Nanobody variants against Paenibacillus precorrin-2 dehydrogenase

A glutamate stood out at this site on Paenibacillus precorrin-2 dehydrogenase, an acidic side chain sharing its helix with a hydrophobic leucine and methionine. The rest of the site spread over other helices, a strand and nearby loops.

Target sequence: MEKNASNGYYPVALKMAGKRCLVAGGGKVAERKLMGLLEAGADRVVLISPAVTEAIQKLSDIGAIEWLPRACSVKSDLSGAWLVIAATNDRELNAAIAEEAERLGILSNIADDYERGSFITPSVIRKGRLLISVTATGASPVFAKAVSRELESRYGQRYADALERLNELRRLAQEKIEDRMLKEKVLRLAADECLTMKHSMGHAEDWLHRLIDRTKGGLQDEQQQQ

Starting nanobody: QLQLQESGPGLVKPSETLSLTCTVSGGSINMPVFIYGWIRQPPGKGLEWIGHILNYAIRDYNPSLENRVTISVDTSKNQFSLKLSSVTAADTAVYYCARGLRKRGPLTKGDVRGQGTLVTVSS

Folding the sequences together gives this model.
């Protein structure tokens, strides 16, 4: 069935805290999807499966998730869920979950069947506050994986560290700079310094003052050239 | 078995920076369900949350300390650190590193923690 291949996809980053998430299934596919939810900050996860991997069992034991050791009941288990991932071995159960989720307006992902459900899960690279997701929308998993490997090798830990410094600088700039144009130019210079691999940034306040000075120098140069 | 061990100087002069390291063994700090961070107990007082790190990069600090606190991570050494700048005698305390569950919020006395290390701020 090819009808969903023409669907558009609206890429988003969803705030997961407080959202009730249901995972149907307990095998390795369910484990992978579960870990993706937890990495995204999901904190209200219920997993329903008669049996689970050792890793899922450990997550339940420490209270990171709630495990219900039974098969998912389509009629009763989806109520109140914000999203559901159907990753059971039972293709008919997965399809029934997708149908009920659509009826209830619940976001649904059907593992290993990108043509069903209401969202897909791309390949994800997380480096602190930097989030990169890659999907070829089903056209070529091999191509998407190759792009993902290239991006992961290019964006290492120093970008996570840089974004923490940028986040701190942004807070200081918003507190200390009232001029909106100056603030925007300062923040642009800060980001450019991080992208061009300049490293000698001392404390955030000293960095802010230096960026302000560079911005004023650039404004004077522009005025002289005009 | 997960263990956390604090290390660093026990004596810091006023106005200088307190610096501590926590070494984690028996588990990786890269686990997304956990937060790692610092709490302290001043003499005769209760525990105070200083801050924590999640996803080995994202920091969340106690608002009363946030302008003086930096928490850093070194994933290659399975370590994280605390720097507290401009210390005064009020910063004298036993400092603990700890691990909690991300979903439970800021670190508390019930979380897994190290033995603690006394840091005295004195001339």
């Amino acid at each position: 069935m090819e009808k969903n291949a023409s669907n558009g996809y609206y890429p988003v980053a969803l705030k997961m805290a407080g959202k009730r998430c249901l995972v149907a299934g307990g095998g390795k596919v369910a484990e992978r999807k579960l870990m993706g939810l937890l990495e995204a900050g999901a904190d209200r996860v219920v997993l329903i499966s008669p049996a689970v991997t050792e890793a899922i069992q450990k997550l339940s034991d420490i209270g990171a998730i709630e495990w219900l050791p039974r098969a998912c009941s389509v009629k009763s288990d989806l109520s109140g869920a914000w999203l559901v991932i159907a990753a059971t071995n039972d293709r008919e159960l997965n399809a029934a979950i997708a149908e009920e989720a659509e009826r209830l307006g619940i976001l649904s992902n059907i593992a290993d069947d990108y043509e069903r459900g209401s969202f897909i899960t791309p390949s994800v690279i997380r480096k602190g506050r930097l989030l990169i997701s890659v999907t070829a929308t089903g056209a070529s998993p091999v191509f998407a994986k190759a792009v993902s490997r290239e991006l992961e090798s290019r964006y290492g830990q120093r970008y996570a560290d840089a974004l923490e410094r940028l986040n701190e600088l942004r807070r200081l700039a918003q507190e200390k700079i009232e001029d909106r144009m100056l603030k925007e130019k300062v923040l642009r210079l800060a980001a450019d310094e991080c992208l061009t691999m300049k490293h000698s940034m001392g404390h955030a306040e000293d960095w802010l003052h230096r960026l302000i000075d560079r911005t004023k120098g650039g404004l004077q140069d522009e005025q002289q050239q005009q | 078995q997960l263990q956390l061990q604090e290390s660093g100087p026990g004596l810091v002069k006023p106005s200088e920076t307190l610096s501590l390291t926590c070494t984690v063994s028996g588990g990786s700090i890269n686990m997304p369900v956990f937060i790692y961070g610092w709490i302290r107990q001043p003499p005769g007082k209760g525990l105070e949350w200083i801050g924590h790190i999640l996803n080995y990069a994202i920091r969340d600090y106690n608002p009363s300390l946030e302008n003086r606190v930096t928490i850093s991570v070194d994933t290659s050494k399975n370590q994280f650190s605390l720097k507290l700048s401009s210390v005064t005698a009020a910063d004298t305390a036993v400092y603990y590193c700890a691990r909690g569950l991300r979903k439970r919020g800021p670190l508390t006395k019930g979380d897994v923690r190290g033995q603690g290390t006394l840091v005295t701020v004195s001339s």

Every structure and every effect on binding described here was computed, with each outcome judged from a model's view of the interface and none measured. Numbering ran sequentially along each chain, following no antibody scheme, and all substitutions were in the binder.

The first candidate, p.Ile58Tyr in CDR2, was less likely to bind than the start, by the model. The isoleucine had rested against target Gly128 and Arg129, whereas the tyrosine variant could not be placed reliably. A glycine lets a neighbour come close to the backbone, and a large ring may have fitted that spot poorly. The start remained the running best.

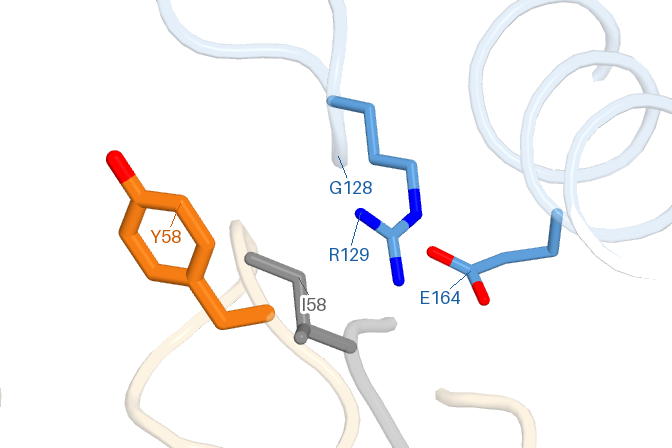
The p.Ile58Tyr substitution, with the old side chain in gray, the new one in orange and target Gly128, Arg129 and Glu164 in blue. Each close-up shows one of several predicted models, with close polar atoms joined by dashes; some don't hold up in repeat predictions, and the text doesn't count them.

With p.Lys103His in CDR3, the model rated binding far less likely than for the start. The lysine had lain against target Asp43 and Ala64 and hydrogen-bonded to the backbone of Gly63. The variant had no dependable pose, but a shorter, mostly neutral histidine probably could not supply the same reach or a positive charge beside the aspartate. Lysine stayed.

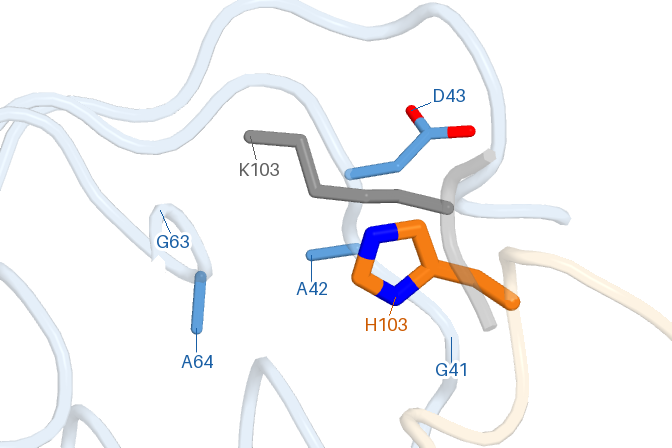
The p.Lys103His substitution with target Gly41, Ala42, Asp43, Gly63 and Ala64.

The candidate p.Phe34Trp/p.Asn55His, spanning CDR1 and CDR2, was predicted more likely to bind than the start. Tryptophan covered target Ile62, as phenylalanine had. The asparagine had only grazed target Glu39 and Gly128, and histidine made no consistent contact. Nearby, binder Tyr56 gained a hydrogen bond to target Glu39 and packing against Glu39 and Arg126, while binder Val33 lost touch with target Leu59. The larger ring or a resettled CDR2 could have helped, but neither substitution was tested alone. Both were carried forward in the new running best.

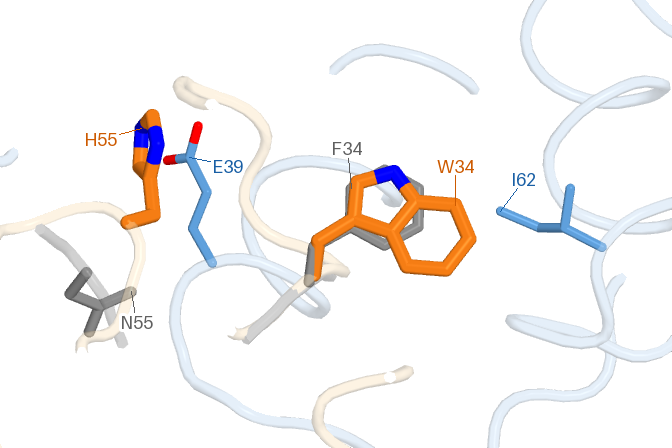
The p.Phe34Trp/p.Asn55His substitutions with target Glu39 and Ile62.

Against that design, p.Ile58Asn/p.Arg102Gln, in CDR2 and CDR3, came out far less likely to bind in the model and was dropped. The isoleucine had packed against target Gly128 and Arg129, and the arginine had brushed the target from Leu38 to Gly41. The new complex was too uncertain to read. Losing a compact hydrophobic side chain at binder position 58 would fit the earlier tyrosine result, though removing the arginine's charge may also have mattered.

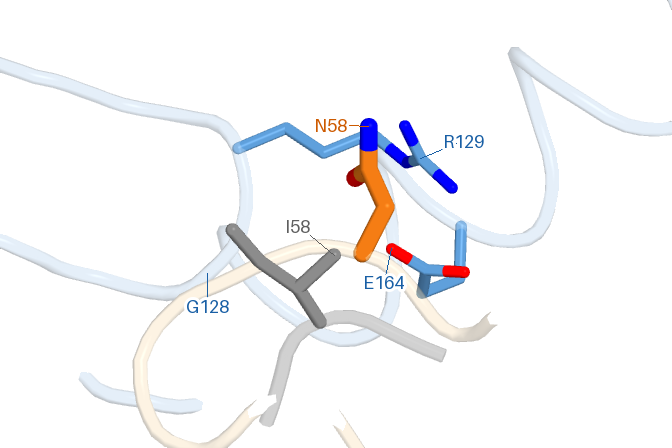
The p.Ile58Asn substitution, laid onto the earlier design's pose, with target Gly128, Arg129 and Glu164.

The CDR2 substitution p.Tyr56Asn made the nanobody far more likely to bind than the running best, according to the model. Asparagine kept the hydrogen bond to target Glu39, the packing against Arg126 and the backbone-to-backbone hydrogen bond with Gly128, giving up the ring's packing against Glu39. Binder His55 now also hydrogen-bonded to that glutamate, binder Met31 met target Met35, and binder Leu101 reached target Ala64, although binder Ile58 left target Arg129. A smaller polar side chain may have let the surrounding loops seat more closely. This candidate became the running best.

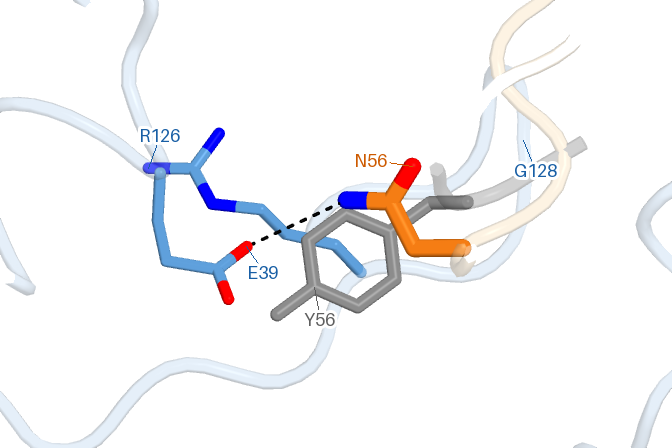
The p.Tyr56Asn substitution with target Glu39, Arg126 and Gly128.

Next door in CDR2, p.His55Lys was judged by the model far less likely to bind than the new running best. Lysine replaced histidine's hydrogen bond to target Glu39 with packing and a salt bridge. However, binder Asn56 lost its hydrogen bond to target Glu39 and its contact with Arg126, and binder Met31 parted from target Met35. The long, charged side chain appeared to engage the glutamate at its neighbours' expense, so a sensible-looking charge pair did not pay off. Histidine was retained.

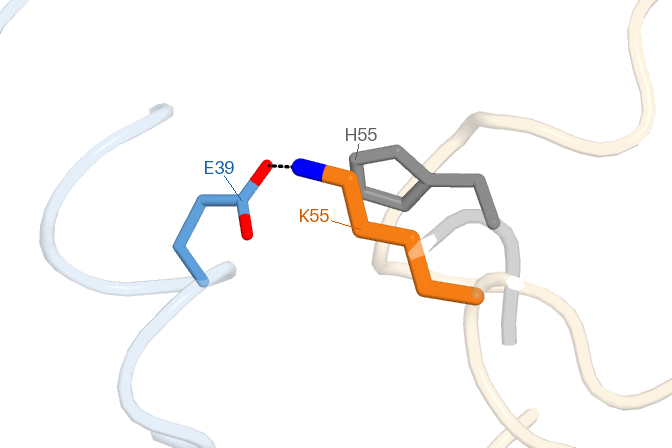
The p.His55Lys substitution with target Glu39.

For p.Pro32Arg/p.Tyr61Asn, in CDR1 and CDR2, predicted binding was far less likely than for the running best. The proline had nestled against target Met35, Leu38 and Glu39, while the tyrosine had only skimmed target Glu164. No trustworthy arrangement emerged for the variant. The proline's closer involvement made its loss the more plausible cause, but the pairing left that unproven. Neither substitution was kept.

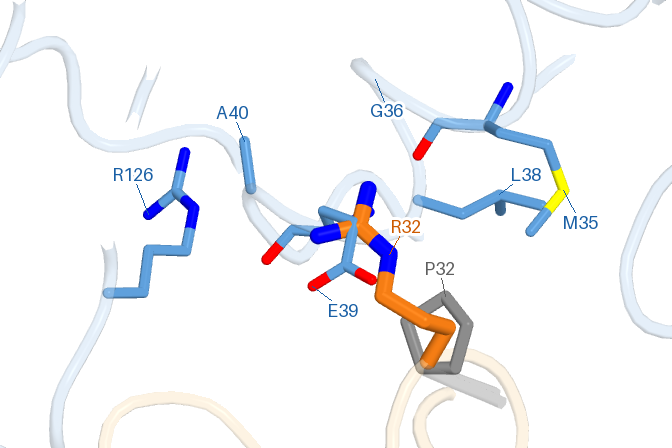
The p.Pro32Arg substitution, laid onto the earlier design's pose, with target residues including Met35, Leu38, Glu39 and Arg126.

The model put p.Met31Val, in CDR1, as far less likely to bind than the running best. Methionine had reached target Met35, whereas valine found no stable partner. Binder Pro32 also lost target Leu38, and binder Asn56 lost target Arg126. Hydrophobicity alone seemed insufficient here, probably because short, branched valine could not span the gap that flexible methionine had crossed. Methionine stayed.

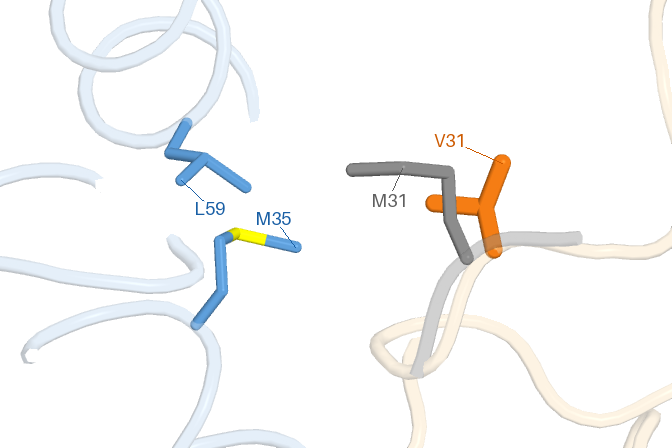
The p.Met31Val substitution with target Met35 and Leu59.

The CDR2 and CDR3 candidate p.Asn56Pro/p.Arg104His was far less likely to bind, by the model, and left the running best unchanged. Proline still touched target Arg126 but lacked asparagine's hydrogen bonds to Glu39 and Gly128, as might be expected of a residue with no polar side chain or backbone NH. The arginine had made only glancing contact with target Ile62, and histidine held none steadily. The pose shifted, giving binder Arg102 a hydrogen bond to the backbone of target Gly41, while binder Met31 lost target Met35 and binder Pro32 and Val33 lost target Leu38. The effects of the two substitutions could not be separated.

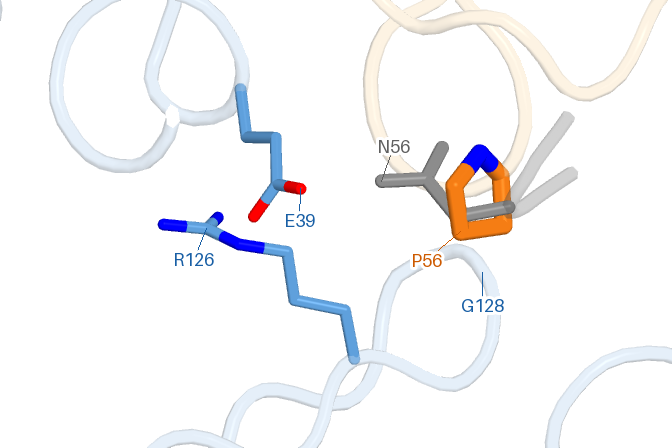
The p.Asn56Pro substitution with target Glu39, Arg126 and Gly128.

At the same CDR2 position, p.Asn56Asp left modelled binding far less likely than for the running best, and was discarded. The variant's placement was unreliable, so the explanation rested on chemistry. Aspartate has nearly the shape of asparagine but swaps a hydrogen-bond donor for a negative charge, which probably repelled target Glu39 where the amide had bonded to it.

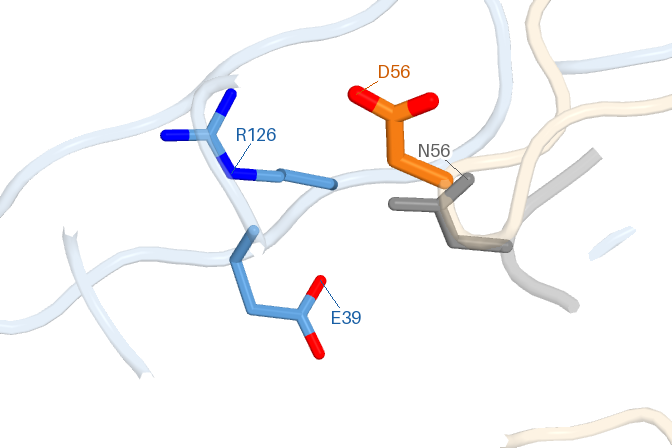
The p.Asn56Asp substitution, laid onto the earlier design's pose, with target Glu39 and Arg126.

In CDR1, p.Pro32Leu was computed to be less likely to bind than the running best. Leucine kept proline's contacts with target Leu38 and Glu39 but not with Met35. Binder Met31 also lost target Met35, binder Asn56 lost its hydrogen bond to target Glu39, and binder Arg102 lost its bond to that glutamate's backbone. Proline's compact, rigid ring may have shaped the loop in a way leucine could not, and it was retained.

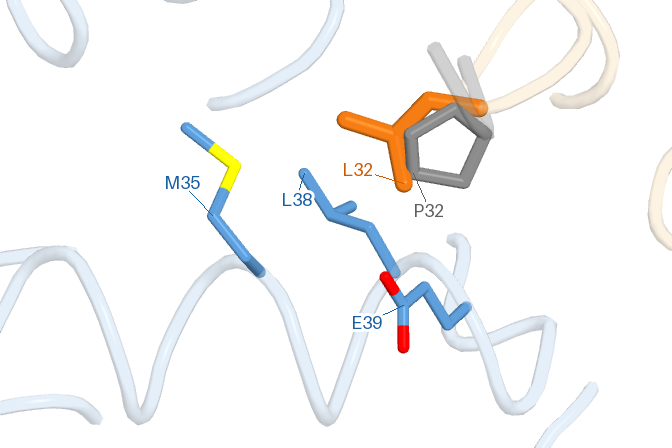
The p.Pro32Leu substitution with target Met35, Leu38 and Glu39.

A candidate carrying p.Leu101Glu in CDR3 was far less likely to bind than the running best, in the model's estimate. Leucine had leaned on target Ala64, while glutamate made no lasting contact. Binder Lys103 also came away from target Ala64, and binder Met31 from target Met35. A carboxylate, which is costly to strip of water, probably suited this small nonpolar patch poorly. Leucine stayed.

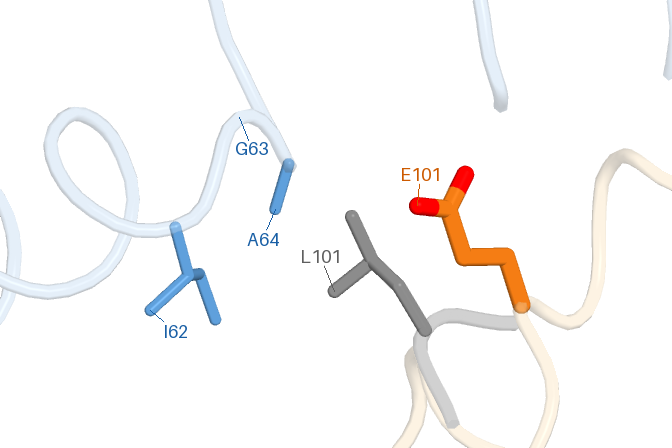
The p.Leu101Glu substitution with target Ile62, Gly63 and Ala64.

With p.Val33Phe/p.Asn56Leu, in CDR1 and CDR2, the prediction made binding far less likely than for the running best. Valine had sat among target Leu38, Leu59 and Ala64, and asparagine had engaged target Glu39, Arg126 and Gly128. The model settled on no convincing pose. Phenylalanine may have crowded the hydrophobic patch, and leucine's side chain could not hydrogen-bond to the glutamate. Either or both could have been responsible, and the pair was dropped.

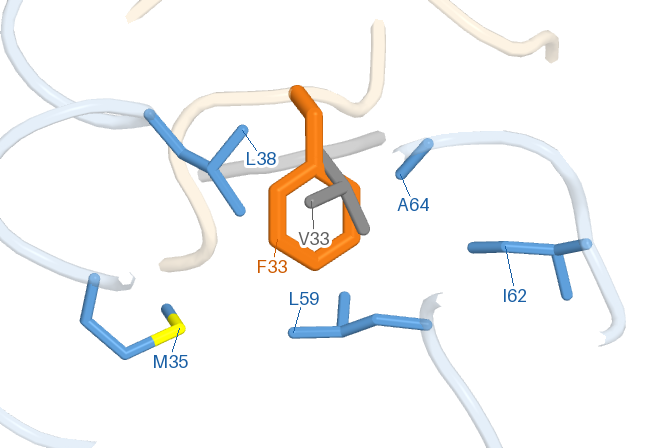
The p.Val33Phe substitution with target Met35, Leu38, Leu59, Ile62 and Ala64.

The CDR1 candidate p.Pro32Glu was far less likely to bind than the running best, by the model, and was set aside. Proline had fitted against target Met35, Leu38 and Glu39, but the variant's contacts could not be established. Glutamate would have removed the ring's constraint, as leucine did, and also brought a negative charge near target Glu39, which might explain the larger penalty.

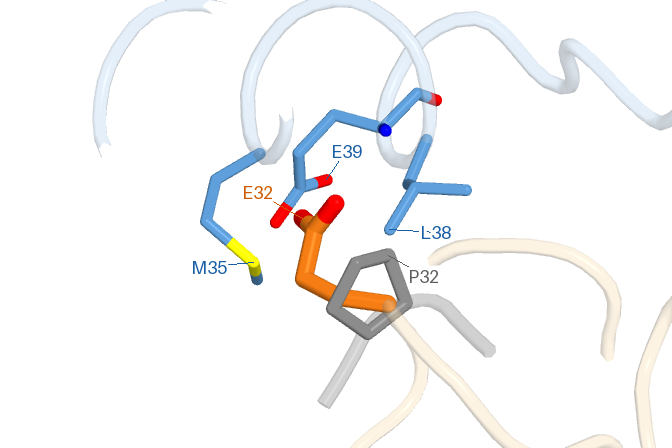
The p.Pro32Glu substitution, laid onto the earlier design's pose, with target Met35, Leu38 and Glu39.

The best design overall was p.Phe34Trp/p.Asn55His/p.Tyr56Asn. The model rated it far more likely to bind than the start and predicted its interface with confidence.

Final nanobody: QLQLQESGPGLVKPSETLSLTCTVSGGSINMPVWIYGWIRQPPGKGLEWIGHILHNAIRDYNPSLENRVTISVDTSKNQFSLKLSSVTAADTAVYYCARGLRKRGPLTKGDVRGQGTLVTVSS

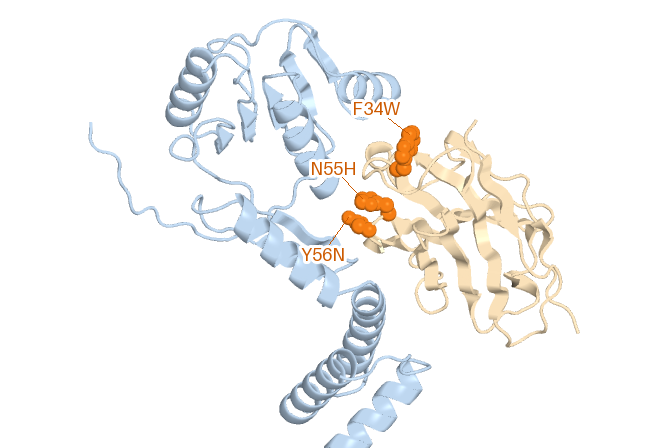
The whole final complex, with the target in pale blue, the binder in pale orange and the side chains from p.Phe34Trp/p.Asn55His/p.Tyr56Asn as orange spheres.

The predictions favored meeting target Glu39 with modestly sized hydrogen-bonding side chains, binder His55 and Asn56, with the latter's backbone paired to target Gly128. In CDR1 they favored a close hydrophobic fit: long Met31 on target Met35, rigid Pro32 against the same helix, small Val33 among target Leu38, Leu59 and Ala64, and an aromatic at binder position 34 over target Ile62. Compact, nonpolar binder Ile58 suited target Gly128. In CDR3, Leu101 suited target Ala64, and Lys103 had the reach for target Asp43 and the Gly63 backbone. Binder Arg59 formed a salt bridge with target Asp161, and binder Arg102 bonded to the backbone of target Leu38 and Glu39, though no candidate isolated either arginine.

The changes to avoid, by the same predictions, were acidic side chains at binder positions 32, 56 and 101, shorter ones at 31 and 103, tyrosine at 56 or 58, and replacement of Pro32. Even a salt bridge to target Glu39, from lysine at binder position 55, fared far worse than the hydrogen bonds it displaced.